# Reading a Nanobody Interface on a Bacterial YbaB/EbfC Protein

The starting design is a nanobody, a single-domain antibody fragment, set against a nucleoid-associated protein of the bacterial YbaB/EbfC family. Proteins of this family are known for binding DNA. Structures and outcomes here are all computed, not measured: the binding effects are plausible, but they remain predictions.

Target sequence: MLDKMKELWEMKRQMDEIKKELDAVTLESEDNYVRVGISGSQEIKSVFIKVELPSADKAKLEASLAETINRAVKQSQKAAAEKMSKLSGFKLPGQA

Starting binder sequence: EVQLVESGGGLVQAGGSLRLSCVASGILLEGRLLAWYRQPPGNERDWVATIFRTRTLYADSVKGRFTVSRDNAKNTLYLQMNSLEPEDTATYYCWDYLFDIWGQGTLVTVSS

In silico complex, binder last:
């Protein structure tokens, strides 16, 4: 029991370190209308509208934003999965 | 909108087997610290099994009878439960450590 709890605690500690790395990562996704920045922990960091609003097609802009956000989320999911799947023996937190 | 959805619960006779599934959306389960917990009727939620990358751990009460596994292609966490006992009767939940997300649970009832 105590050995299992110690191992669980170490797993949590390793995952907490990975979360810090994910929070620090910024990924971008864009199309012709928008650019979206997202962290490795799936937090939207920025939304930039590339077109001038007075002349923008509202429906196309809204569709473009939804699609770009969804791509950003998928990029974030993949980046997180790659970080989580790495063997701790090859890469330790804080080492290049 | 991260979600975990459990399924596969039901009524089973003692000595029987069930496989529970936990399907994720909004996250990829690969490499994550994930766990199964269970809540017997009228009791607190108890730890059952944990998987992290390739490592697995089990509560003593289920070791040798239950197996946790992950299918990355289906984005699904499994709990294979064999040699079920009436004491295994509970609502089973899957849990993601990183986002502290729980499923809604699936009920397992083991009759004697």

Residues are numbered sequentially along each chain, not by an antibody scheme.

In the model, all three binder loops (CDR1, CDR2 and CDR3) lie against the target's helices. The target offers a methionine-rich surface, including Met11, Met15 and Met84, fringed by charged and polar residues. Binder Leu33, Phe52 and Leu57 cover much of the greasy part. At the edge, binder Arg55 pairs with target Glu7, and binder Asp60 with target Lys4.

Each variant below is compared with the template, the best design so far. A replacement enters the template only if predicted binding improves.

## 1. Phenylalanine at position 97

Tyr97 sits in CDR3 of the binder. What does phenylalanine in place of Tyr97 do?

Prediction: affinity decreases sharply, and the template stays as it is. Tyr97 lies against target Lys12, Met15 and Asp16, and also hydrogen-bonds to Asp16. The variant has no reliably modelled placement. Phenylalanine keeps the ring but lacks the hydroxyl, so the lost polar contact probably matters.

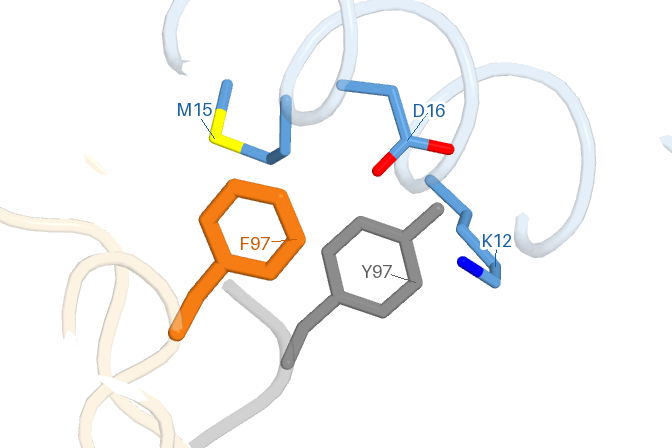
Phenylalanine in place of Tyr97, with the old side chain in gray, the new one in orange and target Lys12, Met15 and Asp16 in blue. These views use one predicted model apiece and draw its polar contacts as dashes; the text follows the consensus of the predictions, so the two can differ.

## 2. Valine at position 52

Phe52 belongs to CDR2. How does the design fare with valine in place of Phe52?

Prediction: the variant binds much worse, so Phe52 remains. Phe52 covers target Met11, Gln14 and Met15, whereas the model finds no dependable arrangement for the valine variant. Valine is greasy too, but much smaller, and probably leaves part of this surface uncovered.

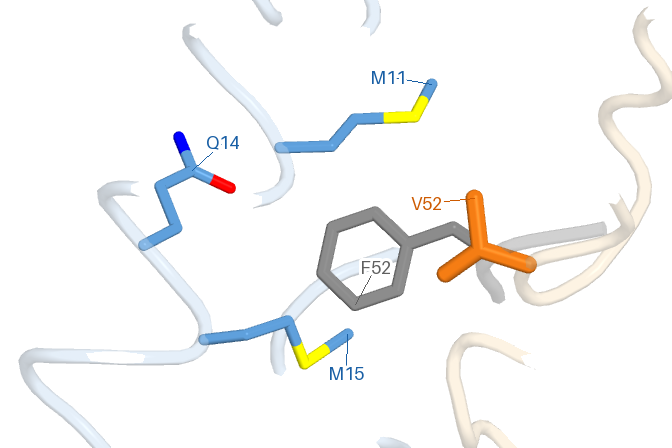
Valine in place of Phe52, near target Met11, Gln14 and Met15.

## 3. Threonine at position 32

Arg32 is a CDR1 residue. What follows from threonine in place of Arg32?

Prediction: the modelled interaction becomes far weaker, and the replacement is dropped. Both side chains rest against target Met84. Elsewhere, binder Leu98 gains target Leu22, while binder Arg53 loses its hydrogen bond to the backbone of Met84. Threonine is shorter and uncharged, which may cost some coverage, but these contacts do not fully explain so large a drop.

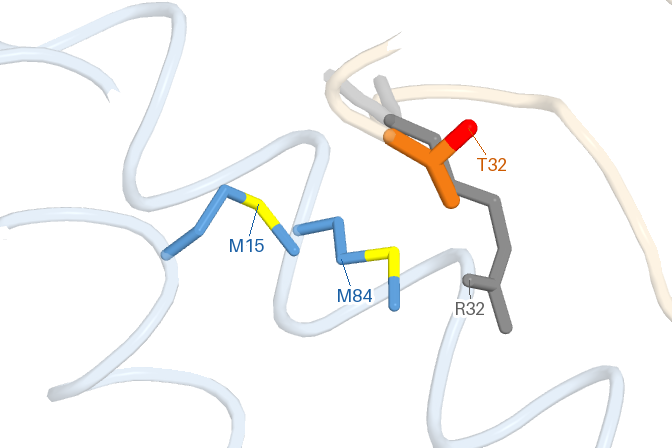
Threonine in place of Arg32, near target Met15 and Met84.

## 4. Phenylalanine at position 33

Leu33 also lies in CDR1. Is phenylalanine in place of Leu33 an acceptable swap?

Prediction: affinity decreases, though not drastically, and Leu33 is retained. Leucine touches target Met11, Lys12 and Met15; phenylalanine keeps only the two methionines. Several contacts appear elsewhere: binder Arg53 bonds to the backbone of Lys83, binder Tyr97 to Lys12, and binder Phe99 meets Ser41. The larger ring perhaps fits less well here, since the added contacts do not compensate.

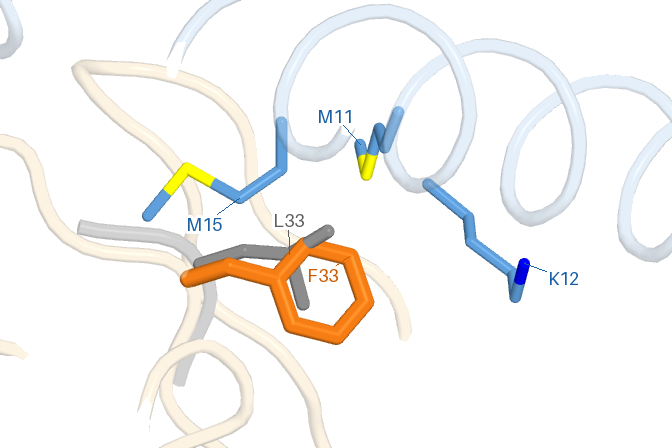
Phenylalanine in place of Leu33, near target Met11, Lys12 and Met15.

## 5. Lysine at position 53

Arg53 is in CDR2. What does lysine in place of Arg53 change, given that both carry a positive charge?

Prediction: the variant binds worse, and arginine stays in the template. The side chain of Arg53 hydrogen-bonds to the backbone of target Met84; that of lysine bonds to the backbone of Ser85 instead. One hydrogen bond simply stands in for another, so the listed contacts do not account for the loss. Positive charge alone appears not to be enough.

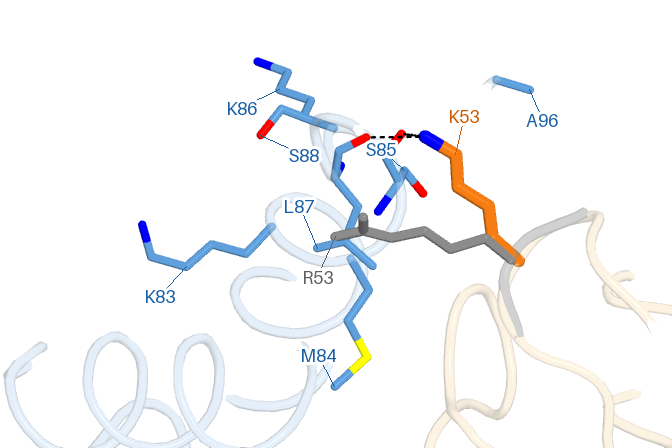
Lysine in place of Arg53, near target Lys83, Met84, Ser85, Lys86, Leu87, Ser88 and Ala96.

## 6. Arginine at position 57

Leu57 lies toward the end of CDR2. How well does arginine in place of Leu57 work?

Prediction: binding is much worse, and the template does not change. Leu57 nestles against target Glu7, Leu8 and Met11, but the arginine variant yields no trustworthy pose. Glu7 could in principle attract arginine; the likelier problem is a long, charged chain where a compact greasy one had sat.

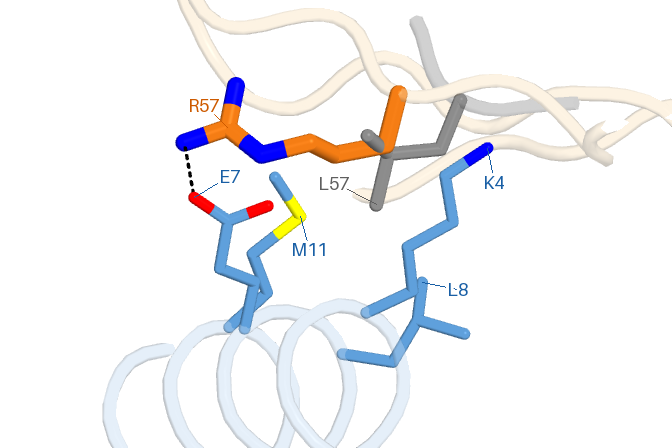
Arginine in place of Leu57, near target Lys4, Glu7, Leu8 and Met11.

## 7. Aspartate at position 28

Leu28 is part of CDR1. What is the effect of aspartate in place of Leu28?

Prediction: the modelled interaction weakens greatly, so Leu28 is kept. Leucine rests on target Gln77, Lys78 and Ala81. With aspartate, the model gives no confident answer about the interface. The small, charged side chain probably cannot replace leucine's greasy cover, even with a lysine nearby.

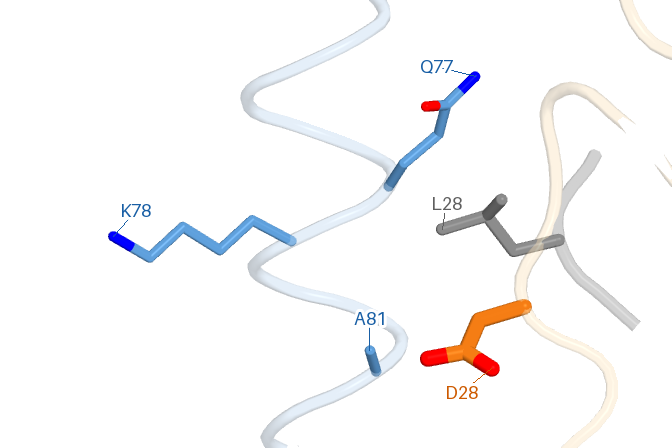
Aspartate in place of Leu28, near target Gln77, Lys78 and Ala81.

## 8. Arginine at position 52

Position 52 returns, now with arginine in place of Phe52. How does the variant compare with the template?

Prediction: affinity increases, and Arg52 joins the template. Phenylalanine had covered target Met11, Gln14 and Met15. Arginine still lies along both methionines while its side chain hydrogen-bonds to Gln14 and to the backbone of Met84. Neighboring Arg53 gives up its own bond to that backbone and settles against Ser85. Arginine is long as well as polar, which plausibly lets it combine greasy contact with hydrogen bonding.

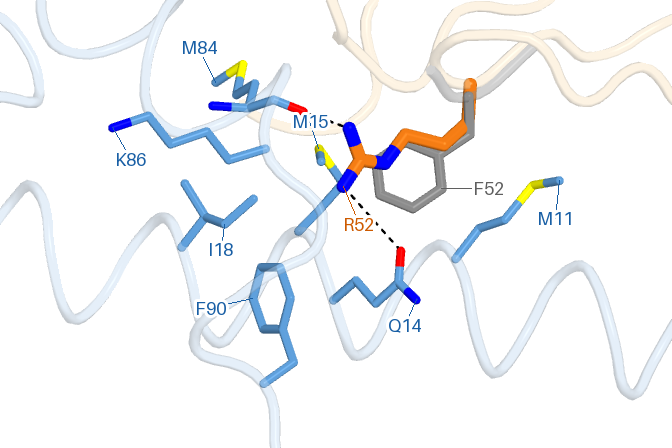
Arginine in place of Phe52, near target Met11, Gln14, Met15, Ile18, Met84, Lys86 and Phe90.

## 9. Methionine at position 57

The template now carries Arg52. What does methionine in place of Leu57 do, one greasy residue for another?

Prediction: the variant binds far worse, and Leu57 holds its place. The template's leucine meets target Glu7, Leu8 and Met11; for methionine no pose can be relied on. Greasiness is therefore not sufficient at this position. Leucine's compact, branched shape may suit the site better than methionine's longer, more flexible chain.

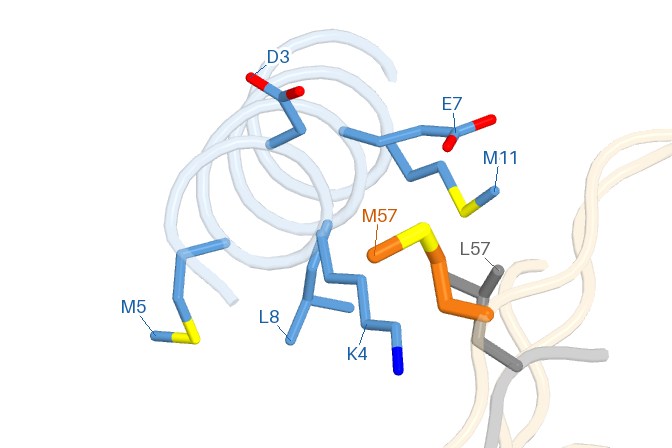
Methionine in place of Leu57, near target Asp3, Lys4, Met5, Glu7, Leu8 and Met11.

## 10. Glutamate at position 32

Can glutamate in place of Arg32, which reverses the charge, serve in CDR1?

Prediction: affinity falls by a large margin, leaving the template intact. Arg32 leans on target Met84, and the glutamate variant has no well-defined placement. Loss of arginine's length and positive charge is a reasonable suspect, though a single contact with Met84 cannot settle the matter.

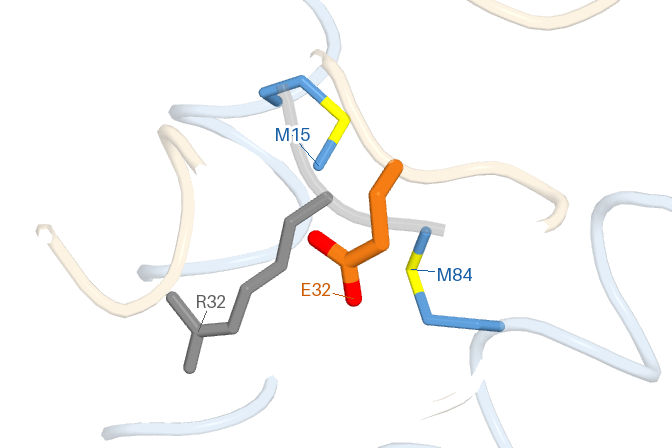
Glutamate in place of Arg32, near target Met15 and Met84.

## 11. Arginine at position 27

Ile27 is at the start of CDR1. What happens with arginine in place of Ile27?

Prediction: the modelled interaction is much weaker, and Ile27 stays. Isoleucine only grazes target Gln42 and Gln77, so lost contact hardly explains the scale of the drop. The arginine variant has no dependable pose. One possibility is that a longer, charged side chain unsettles the loop itself.

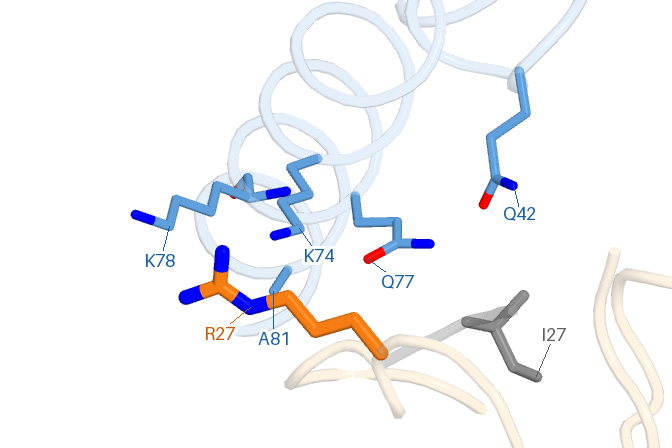
Arginine in place of Ile27, with the variant laid onto the earlier design's pose near target Gln42, Lys74, Gln77, Lys78 and Ala81.

## 12. Aspartate at position 59

Ala59 is in CDR2, between two residues that contact the target. What does aspartate in place of Ala59 achieve?

Prediction: affinity is essentially unchanged, so the template keeps alanine. Both side chains make only marginal contact with target Lys4. Opposite charges might be expected to help, but no salt bridge appears in the model, probably leaving little to gain.

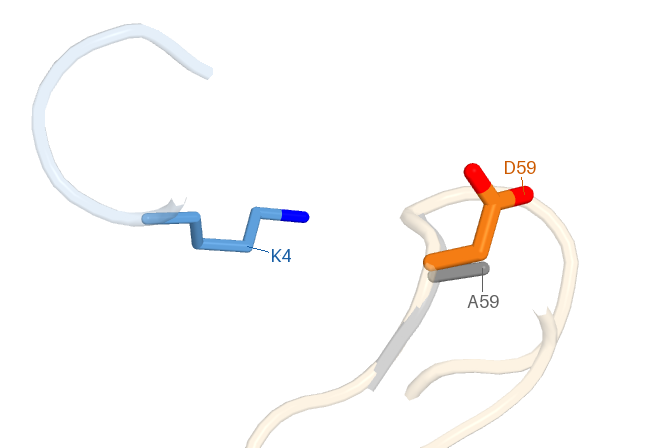
Aspartate in place of Ala59, near target Lys4.

## 13. Histidine at position 53

How does histidine in place of Arg53 perform?

Prediction: the variant binds worse, and Arg53 is retained. In the current template, the arginine side chain hydrogen-bonds to the backbone of target Ser85 and touches Ser85 and Leu87. Histidine touches Ser85 and Ser88, without the hydrogen bond. Its shorter side chain probably serves this edge less well.

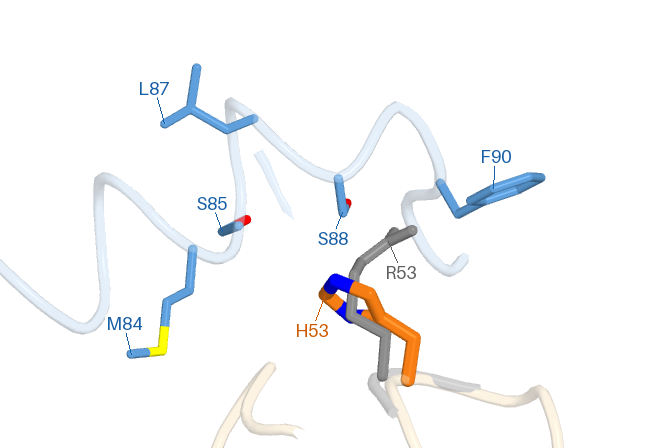
Histidine in place of Arg53, near target Met84, Ser85, Leu87, Ser88 and Phe90.

## 14. Glutamine at position 97

Glutamine is polar but has no ring. What does glutamine in place of Tyr97 do?

Prediction: binding deteriorates strongly, and tyrosine remains. Tyr97 covers target Lys12, Met15 and Asp16 and hydrogen-bonds to Asp16; the glutamine variant gives no firm pose. Polarity without an aromatic ring seems insufficient, just as the ring without its hydroxyl fell short in the phenylalanine variant.

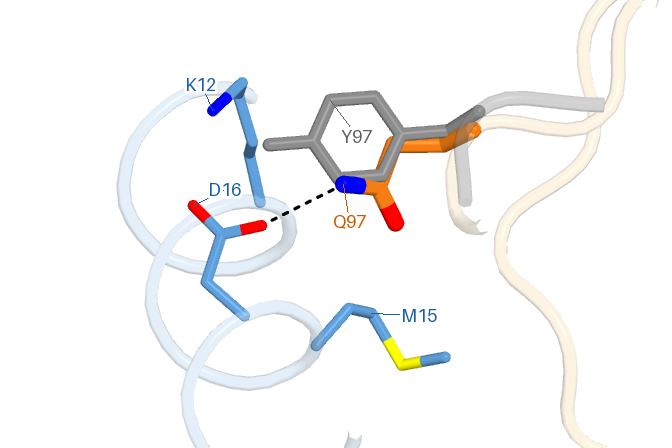
Glutamine in place of Tyr97, near target Lys12, Met15 and Asp16.

## 15. Tyrosine at position 98

Leu98 is next to Tyr97 in CDR3. What does tyrosine in place of Leu98 bring?

Prediction: the modelled interaction gets stronger, and Tyr98 enters the template beside Arg52. Leucine touches target Met15 and Lys19. Tyrosine keeps both, extends to Leu22, Ser41 and Met84, and adds a hydrogen bond to Ser41. A large aromatic side chain with a hydroxyl plausibly suits this mixed greasy and polar spot.

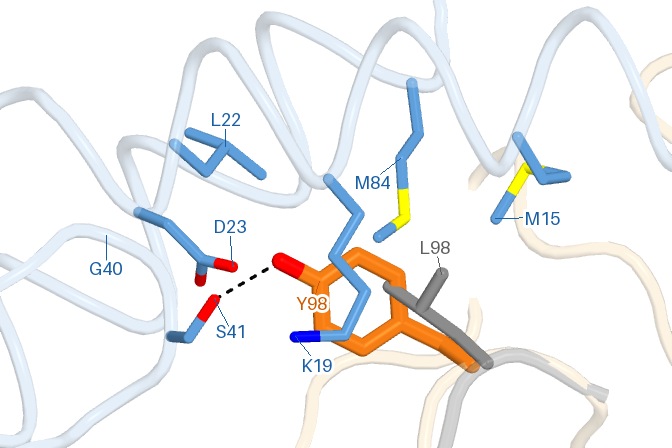
Tyrosine in place of Leu98, near target Met15, Lys19, Leu22, Asp23, Gly40, Ser41 and Met84.

## 16. Asparagine at position 98

With Tyr98 now in the template, how does asparagine in its place compare?

Prediction: affinity decreases greatly, so Tyr98 stays. The tyrosine spans target Met15, Lys19, Leu22, Ser41 and Met84 and bonds to Ser41. No credible pose emerges for asparagine, which is polar but small and probably cannot cover the same greasy surface.

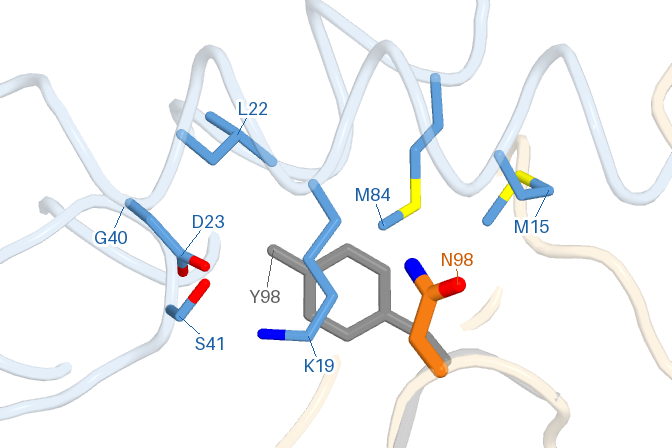
Asparagine in place of Tyr98, with the variant laid onto the earlier design's pose near target Met15, Lys19, Leu22, Asp23, Gly40, Ser41 and Met84.

## 17. Histidine at position 52

What follows from histidine in place of Arg52?

Prediction: the variant binds far worse, and Arg52 is kept. In this template, arginine lies on target Met11 and Met15 and its side chain bonds to the backbone of Met84. Histidine touches Met11 and Gln14 only. Binder Arg53 recovers a bond to the Met84 backbone but leaves Ser85. Histidine's shorter reach is a likely part of the loss.

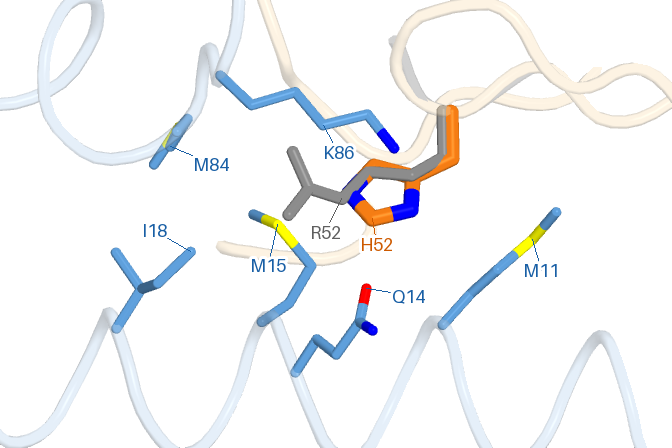
Histidine in place of Arg52, near target Met11, Gln14, Met15, Ile18, Met84 and Lys86.

## 18. Aspartate at position 98

Does aspartate in place of Tyr98 keep the CDR3 contacts working?

Prediction: the modelled interaction is much weaker, and the template is unaltered. Tyrosine's broad contact with target Met15, Lys19, Leu22, Ser41 and Met84, plus its bond to Ser41, gives way to an unresolved pose. Aspartate could attract Lys19, but it is small and charged, a poor match for the greasy neighbors.

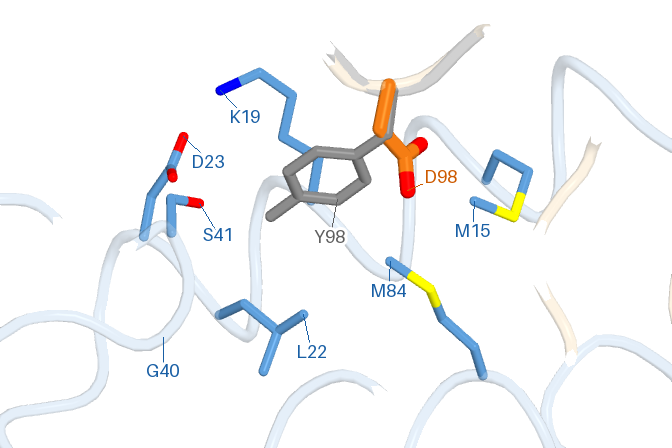
Aspartate in place of Tyr98, with the variant laid onto the earlier design's pose near target Met15, Lys19, Leu22, Asp23, Gly40, Ser41 and Met84.

## 19. Serine at position 33

What does serine in place of Leu33 do in CDR1?

Prediction: affinity drops heavily, and Leu33 is kept. Leucine covers target Met11, Lys12 and Met15, while the serine variant lacks a convincing pose. Serine is small and polar, so it probably leaves the methionines poorly covered.

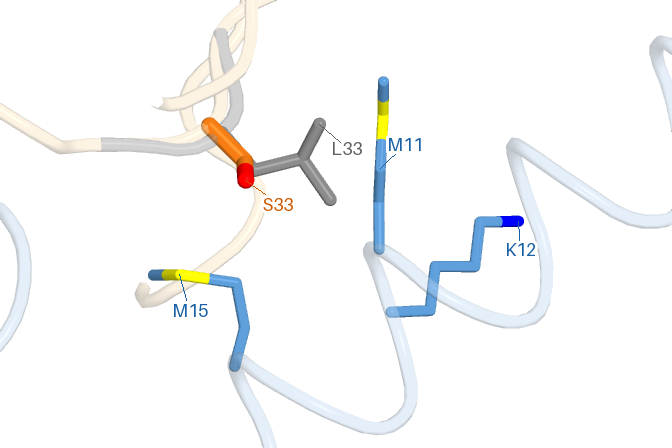
Serine in place of Leu33, with the variant laid onto the earlier design's pose near target Met11, Lys12 and Met15.

## The best design and what this target wants

The best design carries two replacements, arginine for Phe52 and tyrosine for Leu98. Its predicted affinity is far higher than that of the starting design, and its interface is modelled with confidence.

Final binder sequence: EVQLVESGGGLVQAGGSLRLSCVASGILLEGRLLAWYRQPPGNERDWVATIRRTRTLYADSVKGRFTVSRDNAKNTLYLQMNSLEPEDTATYYCWDYYFDIWGQGTLVTVSS

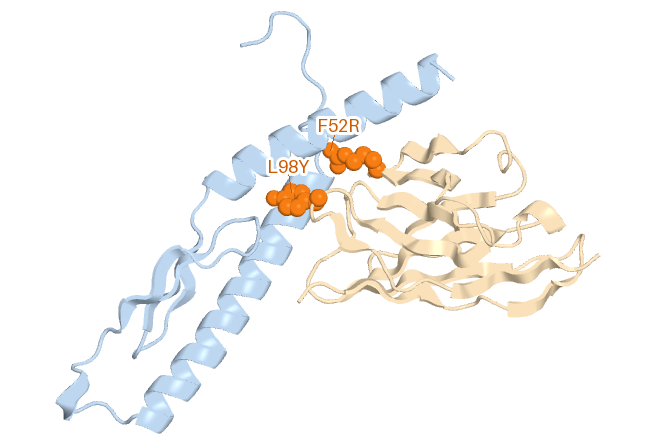
The whole final complex, with the target in pale blue, the binder in pale orange and the side chains that differ from the start shown as orange spheres.

The predictions favor a binder that covers the target's methionines and also satisfies the polar groups around them. At binder positions 28, 33 and 57, they favor leucine. Small polar or charged substitutes fare badly at 28 and 33, and at 57 even greasy methionine fails, so shape seems to matter there as well.

In CDR3, positions 97 and 98 both favor tyrosine. At 97, neither the ring alone nor polarity alone suffices. At 98, leucine is workable but tyrosine is better, while small asparagine and aspartate are best avoided.

Position 52 favors arginine, which reaches both the methionines and the Met84 backbone; phenylalanine is second best, with valine and histidine poor choices. Arginine is also preferred at 53 over lysine and histidine, and at 32 over threonine and glutamate, although the contacts only partly explain why.

Position 59 tolerates aspartate without benefit. Ile27 is worth leaving alone despite its slight contact, at least where arginine is the alternative. The salt bridges from Arg55 to target Glu7 and from Asp60 to target Lys4 persist in the final model, but no replacement tests them, so their importance remains open.